# Antibody Fv binding to a Chloroflexota antibiotic biosynthesis monooxygenase

This site on an antibiotic biosynthesis monooxygenase from Chloroflexota poses a mixed chemical problem. Nonpolar side chains on helices and strands lie beside loops carrying prolines, small polar residues and glutamates. An antibody must cover the greasy parts without burying polar groups unpaired. All structures and binding effects here come from computation, not measurement.

Target sequence: MPAYGCYVKFTTQPGQRDALVEHLLSAAAFIEKAAGCELYIINTSPTEPESVWVTEVWRSQEEHDASLTIEGAQAAIKQVLPLLAGSPEKIDVLPVGGKGLSLA

Starting Fv: VH: QVQLVQSGAEVKKPGASVKVSCKASGYISTNYAIHWVRQAPGQRLEWMGWIALEKDETRYSQKFQDRVTITRDTSTTTAYMELSSLRSEDTAVYYCALSYNEGSPIIFYIWGQGTMVTVSS VL: DIVMTQSPDSLAVSLGERATINCKSSQSIRESYLKINRLAWYQQKPGQPPNLLIYWEDVQASGVPDRFSGSGSGTDFTLTISSLQAEDVAVYYCHQGSSDPYTFGGGTKVEIK

Structure prediction before any mutation:
Amino acid sequence: MPAYGCYVKFTTQPGQRDALVEHLLSAAAFIEKAAGCELYIINTSPTEPESVWVTEVWRSQEEHDASLTIEGAQAAIKQVLPLLAGSPEKIDVLPVGGKGLSLA
Amino acid sequence: QVQLVQSGAEVKKPGASVKVSCKASGYISTNYAIHWVRQAPGQRLEWMGWIALEKDETRYSQKFQDRVTITRDTSTTTAYMELSSLRSEDTAVYYCALSYNEGSPIIFYIWGQGTMVTVSS
Amino acid sequence: DIVMTQSPDSLAVSLGERATINCKSSQSIRESYLKINRLAWYQQKPGQPPNLLIYWEDVQASGVPDRFSGSGSGTDFTLTISSLQAEDVAVYYCHQGSSDPYTFGGGTKVEIK
């Protein structure tokens, strides 16, 4: 199974960037226990004060998709929706290797 | 909290134009858009188009694009909707509504009070 | 265009009883990453502008009473008023915010029985 990666951009309503970061950091702590997650980094933008980027790498897309069905995942998504200005933007990638990853 | 206040009712003859204003007050984000939505008597709501309040960007519904012009005045935070070549079926209440984003999903969080436009001979 | 079809056209409900309003979209309006439908509900009282009740299928807008809830499956959506109050007499519209033109349903008039 090929590794799966994505870059996800969230755009928040004004003043909600830090609240979104807090929710995503809580989700990251939960995701550390999820099967197949190799990387989950929450980033703010130096130029766009309402943008939050997430860098993700998973052993497979199937394990990423399965994480959305873990108990509590839908509730966590619902907590985030009022903070968003719109749909997140996602770019899918296929990780092939590099420093910081162990793709066995 | 943002409020939207619209100009008063208008009576027009067929073939004329009408220009309705929508003044926004309160905090305005670069992502906010003003939409125009109309409702003819006894009819459903109908989306007409939008303008970004802080960018020079507009979008028109295909149905109206030949007759509608949406503009803004950033110094007064006012959006305008002008509908030309009026017909009797253009008689409706015209609303402005605010979304926090120009993209999907479009959600109308805040509405103006509405402007009645009557087109009669 | 995505057609939004509401049923019933009108509904009479006794005070304190449940009101259920249905809406169907002619195409998917699901957001692809979050897997949440881009469906909103608006309340409109006579002589007033619409007022946002529900967005993202089931998220309550600020200040909306808990008795209003949304749900959905596939392209079928429901607005529920769990215990109808006198101030809830209005026309209710569903709306898809997914694609241009952003279309509304035909409305459902809710009255006291």

H: and L: mark the antibody's heavy and light chains, each numbered sequentially; unprefixed residues are the target's. Each step is compared with the reference, the best design up to that point.

## 1. H:Ser29Asp and L:Leu34Gln

The bottom line on H:Ser29Asp with L:Leu34Gln is much poorer predicted binding, so the reference stays. H:Ser29 in CDR-H1 rests against Pro14, and L:Leu34 in CDR-L1 lies on Ile77 and Pro88. The variant cannot be placed reliably, so its contacts are unknown. A polar amide may suit leucine's nonpolar patch badly, and aspartate adds charge near Glu50, but the two effects cannot be separated.

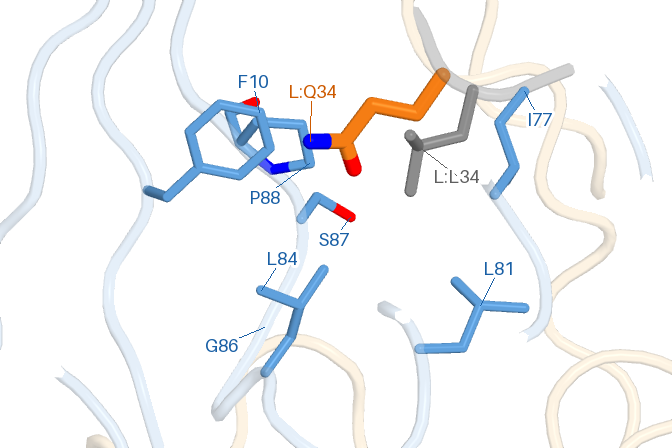
L:Leu34Gln, overlaid on the earlier pose near Ile77, Leu81 and Pro88, with the old side chain gray, the new one orange and target residues blue. The close-ups each come from a single predicted structure, whose polar contacts are dashed; the discussion ignores those that don't recur across predictions.

## 2. L:Glu31Trp

Set against the reference, L:Glu31Trp is predicted to underperform by a wide margin and is discarded. The CDR-L1 glutamate lies against Ser87, whereas the tryptophan variant finds no dependable pose. A large, rigid indole may not fit where a flexible polar chain does.

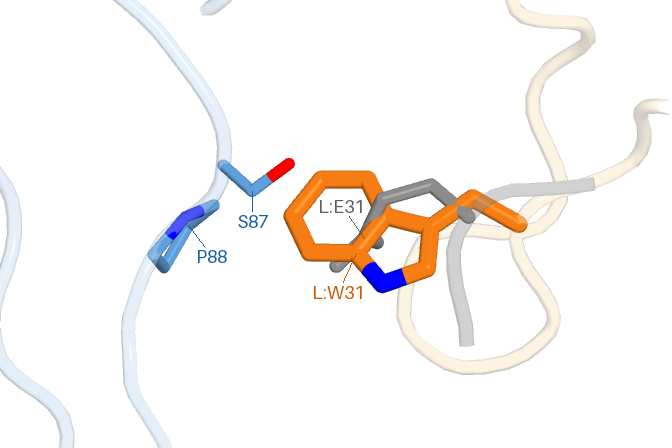
L:Glu31Trp beside Ser87 and Pro88.

## 3. H:Tyr27Ile

H:Tyr27Ile is expected to leave binding about as it is, and is not kept. The tyrosine ring in CDR-H1 covers Pro14. Isoleucine makes no lasting contact, but neighbouring H:Ile28 now meets that proline, which may compensate.

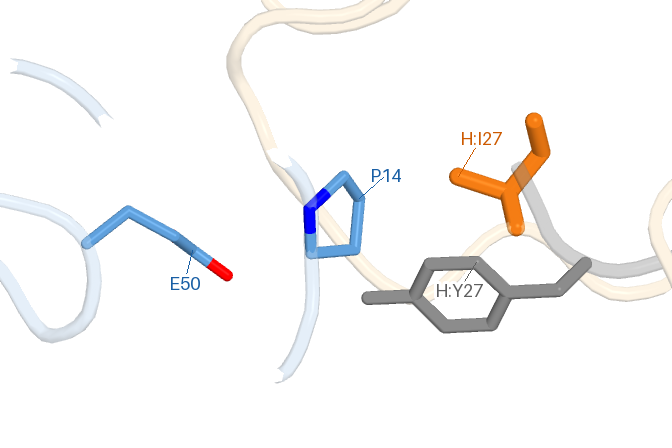
H:Tyr27Ile with Pro14 and Glu50.

## 4. H:Ser104Pro

When H:Ser104Pro is introduced, predicted binding improves, and the variant becomes the reference. This CDR-H3 position hydrogen-bonds to Ser87 through its backbone both before and after, so the serine hydroxyl seems unnecessary. Proline may hold the loop in a suitable shape. Elsewhere, L:Asp58 packs against its salt-bridge partner Lys78, and L:Glu31 leaves Ser87.

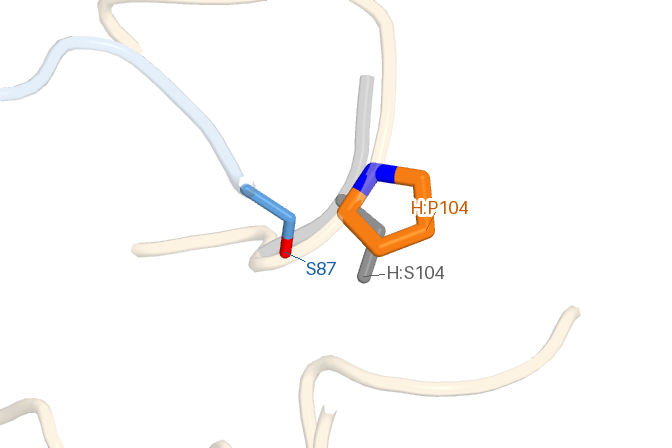
H:Ser104Pro next to Ser87.

## 5. L:Lys35Gly

For L:Lys35Gly, the predicted result is poorer binding, so lysine stays. In CDR-L1 it leans on helix residue Leu68, presumably through its hydrocarbon stem, and glycine loses that contact. Packing of L:Tyr33 on Glu56 and L:Asp58 on Lys78 also goes. New hydrogen bonds from H:Ser29 to Glu50 and H:Tyr109 to Gln13 apparently cannot offset the lost cover or a looser loop.

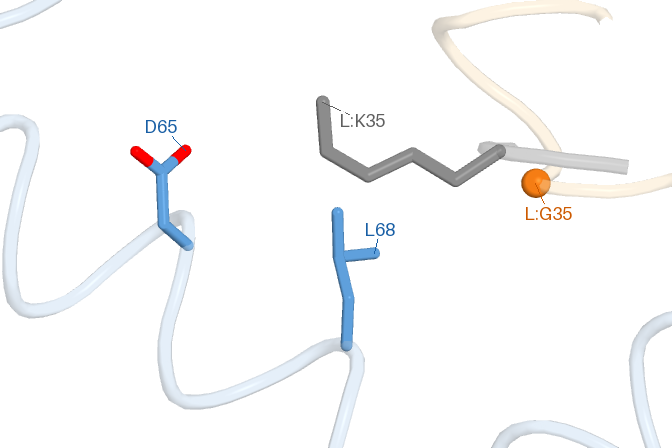
L:Lys35Gly with Asp65 and Leu68.

## 6. H:Ile106Ala and H:Tyr109Phe

Together, H:Ile106Ala and H:Tyr109Phe outperform the reference in the prediction, and both carry forward. Within CDR-H3, neither residue at H:106 holds a target contact. H:Tyr109 only grazes Gln13 and Leu84, while phenylalanine settles against Gln13.

Around them, L:Tyr55 gains a hydrogen bond to Gln13, H:Ser29 gains one to Glu50, and H:Tyr100 replaces H:Tyr27 on Pro14. Some CDR-H3 contact with Ser87 is lost. Trimming these side chains may let the loop seat better, though neither mutation is tested alone.

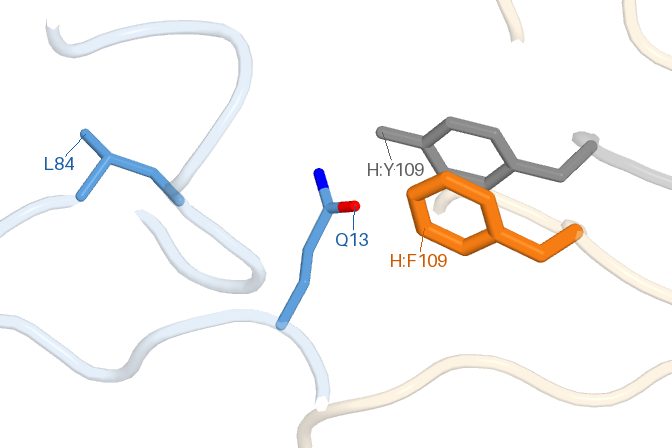
H:Tyr109Phe with Gln13 and Leu84.

## 7. H:Pro105Tyr and L:Val59Leu

H:Pro105Tyr with L:Val59Leu is expected to weaken binding greatly, and neither is kept. In CDR-H3, proline sits on Gly86, whereas tyrosine reaches Ser87 and Glu89. In CDR-L2, leucine touches Leu81 and Pro82 just as valine does.

Backbone hydrogen bonds from H:Pro104 to Ser87 and from L:Trp56 to Leu81 disappear, despite polar gains that include a salt bridge between H:Lys55 and Glu48. The bulky tyrosine may prise CDR-H3 off the target loop, but leucine could share the blame.

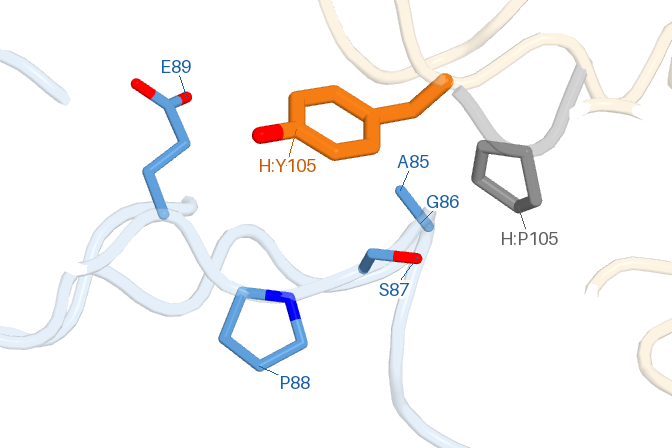
H:Pro105Tyr along the stretch from Ala85 to Glu89.

## 8. H:Asn31Thr, H:Pro105Gly and L:Ile36Ala

When H:Asn31Thr, H:Pro105Gly and L:Ile36Ala enter the reference, predicted binding improves, and all three carry forward. In CDR-H1, threonine keeps asparagine's contact with Thr11 and trades the Glu50 hydrogen bond for packing on Glu48. Glycine gives up proline's contact with Gly86, while alanine in CDR-L1 still reaches Leu81.

H:Lys55 in CDR-H2 gains a salt bridge to Glu48, although it also nears the like-charged Lys9, and H:Glu102 approaches Glu48. Some packing on Pro14, Leu84 and Gly86 goes. Smaller side chains may ease the fit, but credit belongs to the whole set.

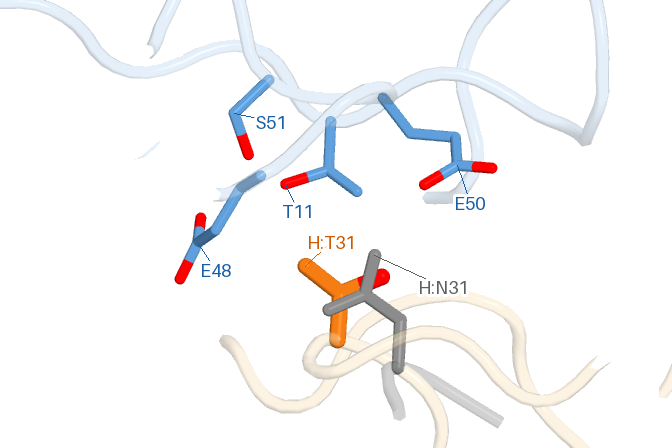
H:Asn31Thr with Thr11, Glu48, Glu50 and Ser51.

## 9. L:Arg38Ala

On balance, L:Arg38Ala leaves predicted binding about the same, so arginine stays. Its hydrogen bond from CDR-L1 to Ser87 vanishes with alanine, as do the L:Trp56 bond to Leu81 and H:Pro104 packing on Glu89. L:Leu34 gains contact with Leu81 and Leu84, suggesting that nonpolar packing makes up the loss.

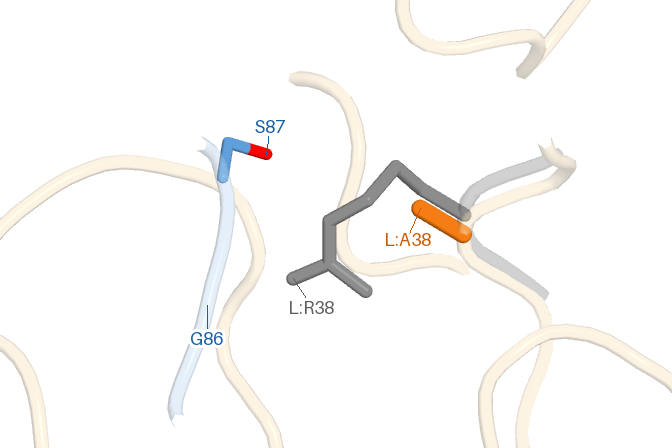
L:Arg38Ala near Gly86 and Ser87.

## 10. H:Glu102Asp

H:Glu102Asp roughly matches the reference in predicted binding and is not adopted. The CDR-H3 glutamate lies near Glu48, a potentially repulsive pairing, while the shorter aspartate stays clear of the target. L:Glu31 also loses contact with Ser87. Either the repulsion is mild or the changes cancel.

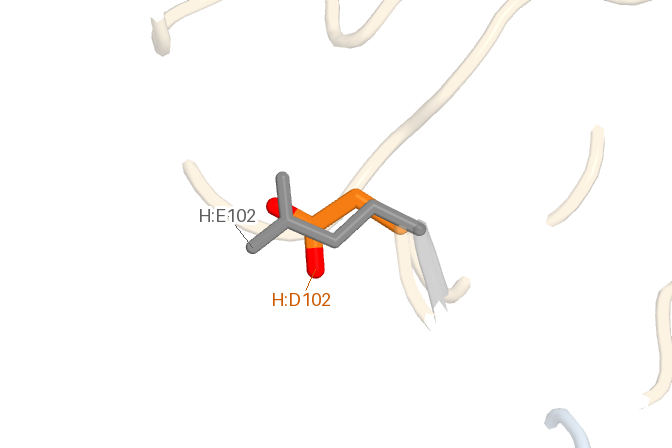
H:Glu102Asp, with no target residue near enough to draw.

## 11. H:Tyr27Leu, H:Asn101Tyr and L:Val59Pro

Combining H:Tyr27Leu, H:Asn101Tyr and L:Val59Pro is expected to weaken binding, so the reference holds. H:Tyr27 only brushes Pro49 and Glu50, and leucine has no stable contact. Proline at L:59 keeps valine's contact with Pro82. In CDR-H3, H:Asn101 nestles against Thr11 and Ala85, but tyrosine engages neither.

The pose shifts, separating H:Ser29 from Glu50 and H:Thr31 from Thr11. An oversized ring at H:101 is a plausible cause, though this step does not isolate it.

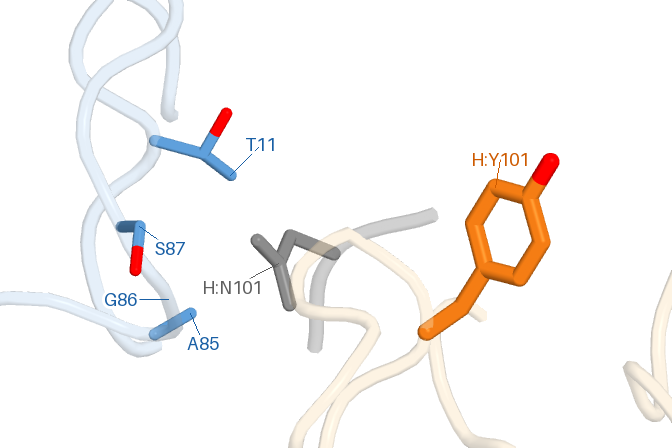
H:Asn101Tyr with Thr11, Ala85, Gly86 and Ser87.

## 12. H:Thr31Leu, H:Tyr32Val and H:Asn101His

With H:Thr31Leu, H:Tyr32Val and H:Asn101His in place, predicted binding declines, and the set is dropped. Leucine keeps threonine's contact with Thr11 but loses Glu48. Valine loses tyrosine's faint touch on Pro14 and Glu50. Histidine retains Thr11 and Ala85 and adds Gly86.

The H:Ser29 hydrogen bond to Glu50 and the H:Lys55 salt bridge to Glu48 both break. Weaker pairing with this acidic loop may outweigh the extra packing.

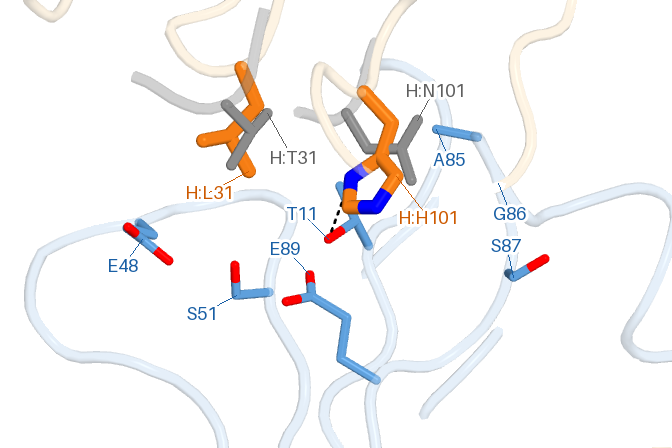
H:Asn101His and H:Thr31Leu with Thr11, Glu48, Ala85 and Gly86.

## 13. L:Ser32Glu

The upshot of L:Ser32Glu is essentially unchanged predicted binding, and serine stays. Neither side chain maintains a target contact, which probably explains why this CDR-L1 position tolerates a charge. L:Leu34 picks up Leu81 without evident benefit.

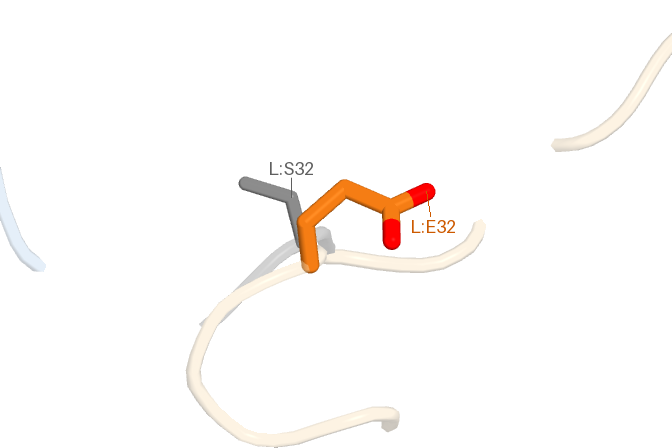
L:Ser32Glu, with no target residue within drawing range.

## 14. H:Ser29Asp, L:Tyr33Asn and L:Arg38Ser

The set H:Ser29Asp, L:Tyr33Asn and L:Arg38Ser is predicted to fall far short of the reference and is discarded. L:Tyr33 in CDR-L1 packs against Val8, Phe10, Pro88 and Lys90 while hydrogen-bonding to Glu56. Asparagine touches Lys90 and bonds to the Pro88 backbone, but abandons Val8, Phe10 and Glu56.

Aspartate at H:29 loses the Glu50 hydrogen bond, serine at L:38 loses the one to Ser87, and the pose moves. Since alanine is tolerated at L:38, the likelier causes are the missing aromatic ring and an acid placed beside Glu50.

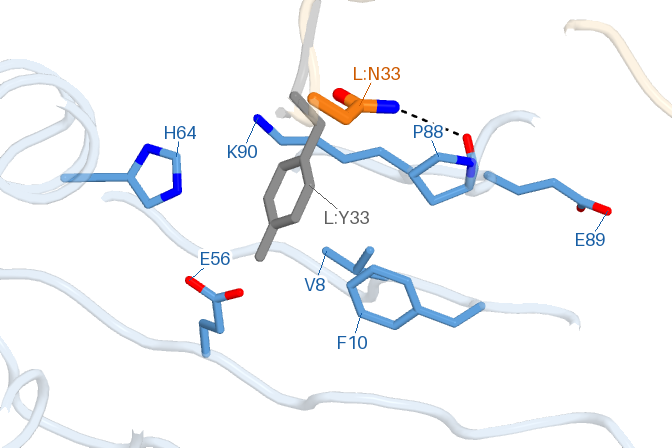
L:Tyr33Asn with Val8, Phe10, Glu56, Pro88 and Lys90.

## 15. L:Glu31Arg, L:Arg38Phe and L:Tyr55Gly

L:Glu31Arg, L:Arg38Phe and L:Tyr55Gly together are expected to weaken binding severely, leaving the reference unchanged. L:Glu31 lies on Ser87 and Pro88, and L:Arg38 bonds to Ser87. The framework residue L:Tyr55 packs on Pro82 and hydrogen-bonds to its backbone and to Gln13.

No trustworthy pose emerges for the variant. Glycine cannot replace the tyrosine's ring or hydroxyl, and arginine or phenylalanine may crowd Ser87, but their separate effects are unknown.

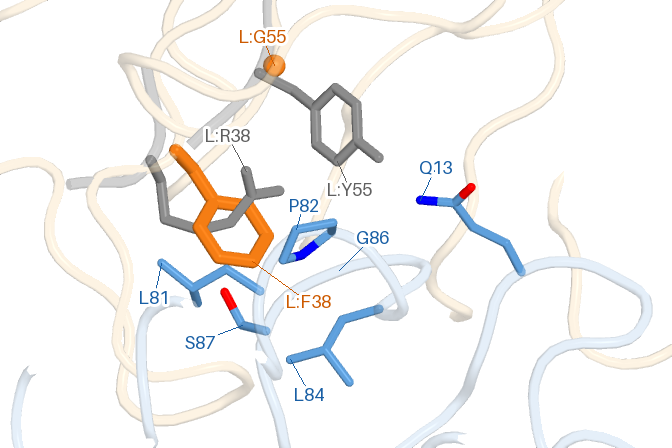
L:Tyr55Gly and L:Arg38Phe, overlaid on the earlier pose with Gln13, Leu81, Pro82 and Ser87.

## The final design and what the target wants

The best design is the reference from step 8, carrying H:Asn31Thr, H:Ser104Pro, H:Pro105Gly, H:Ile106Ala, H:Tyr109Phe and L:Ile36Ala. It is predicted to bind far better than the start, with a confidently modelled interface.

Final Fv: VH: QVQLVQSGAEVKKPGASVKVSCKASGYISTTYAIHWVRQAPGQRLEWMGWIALEKDETRYSQKFQDRVTITRDTSTTTAYMELSSLRSEDTAVYYCALSYNEGPGAIFFIWGQGTMVTVSS VL: DIVMTQSPDSLAVSLGERATINCKSSQSIRESYLKANRLAWYQQKPGQPPNLLIYWEDVQASGVPDRFSGSGSGTDFTLTISSLQAEDVAVYYCHQGSSDPYTFGGGTKVEIK

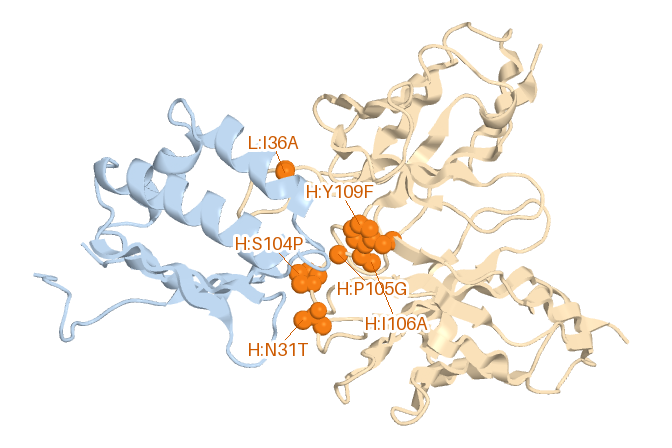
The whole final complex, with the target pale blue, the binder pale orange and side chains that differ from the start as orange spheres.

The predictions favor light-chain cover of the nonpolar surface: tyrosine at L:33 spanning Val8, Phe10 and Glu56, leucine at L:34 on Ile77 and Pro88, and a long side chain at L:35 on Leu68. L:Tyr55 and L:Trp56 combine ring packing with backbone hydrogen bonds at Pro82 and Leu81, while L:Asp58 pairs with Lys78.

On the heavy chain, they favor small polar residues at H:29 and H:31 and lysine at H:55 facing Glu48 and Glu50. CDR-H3 does best with compact H:Asn101, proline at H:104, small residues at H:105 and H:106, and aromatic rings at H:100 and H:109 against Gln13.

They disfavor bulk at L:31 and stripping the side chain from L:35. On weaker evidence from combined mutations, they also disfavor large rings at H:101 or H:105, an acid at H:29, and loss of the side chains at L:33, L:34 or L:55. Positions H:27, H:102, L:32 and L:38 each tolerate the single substitution tested, without predicted gain.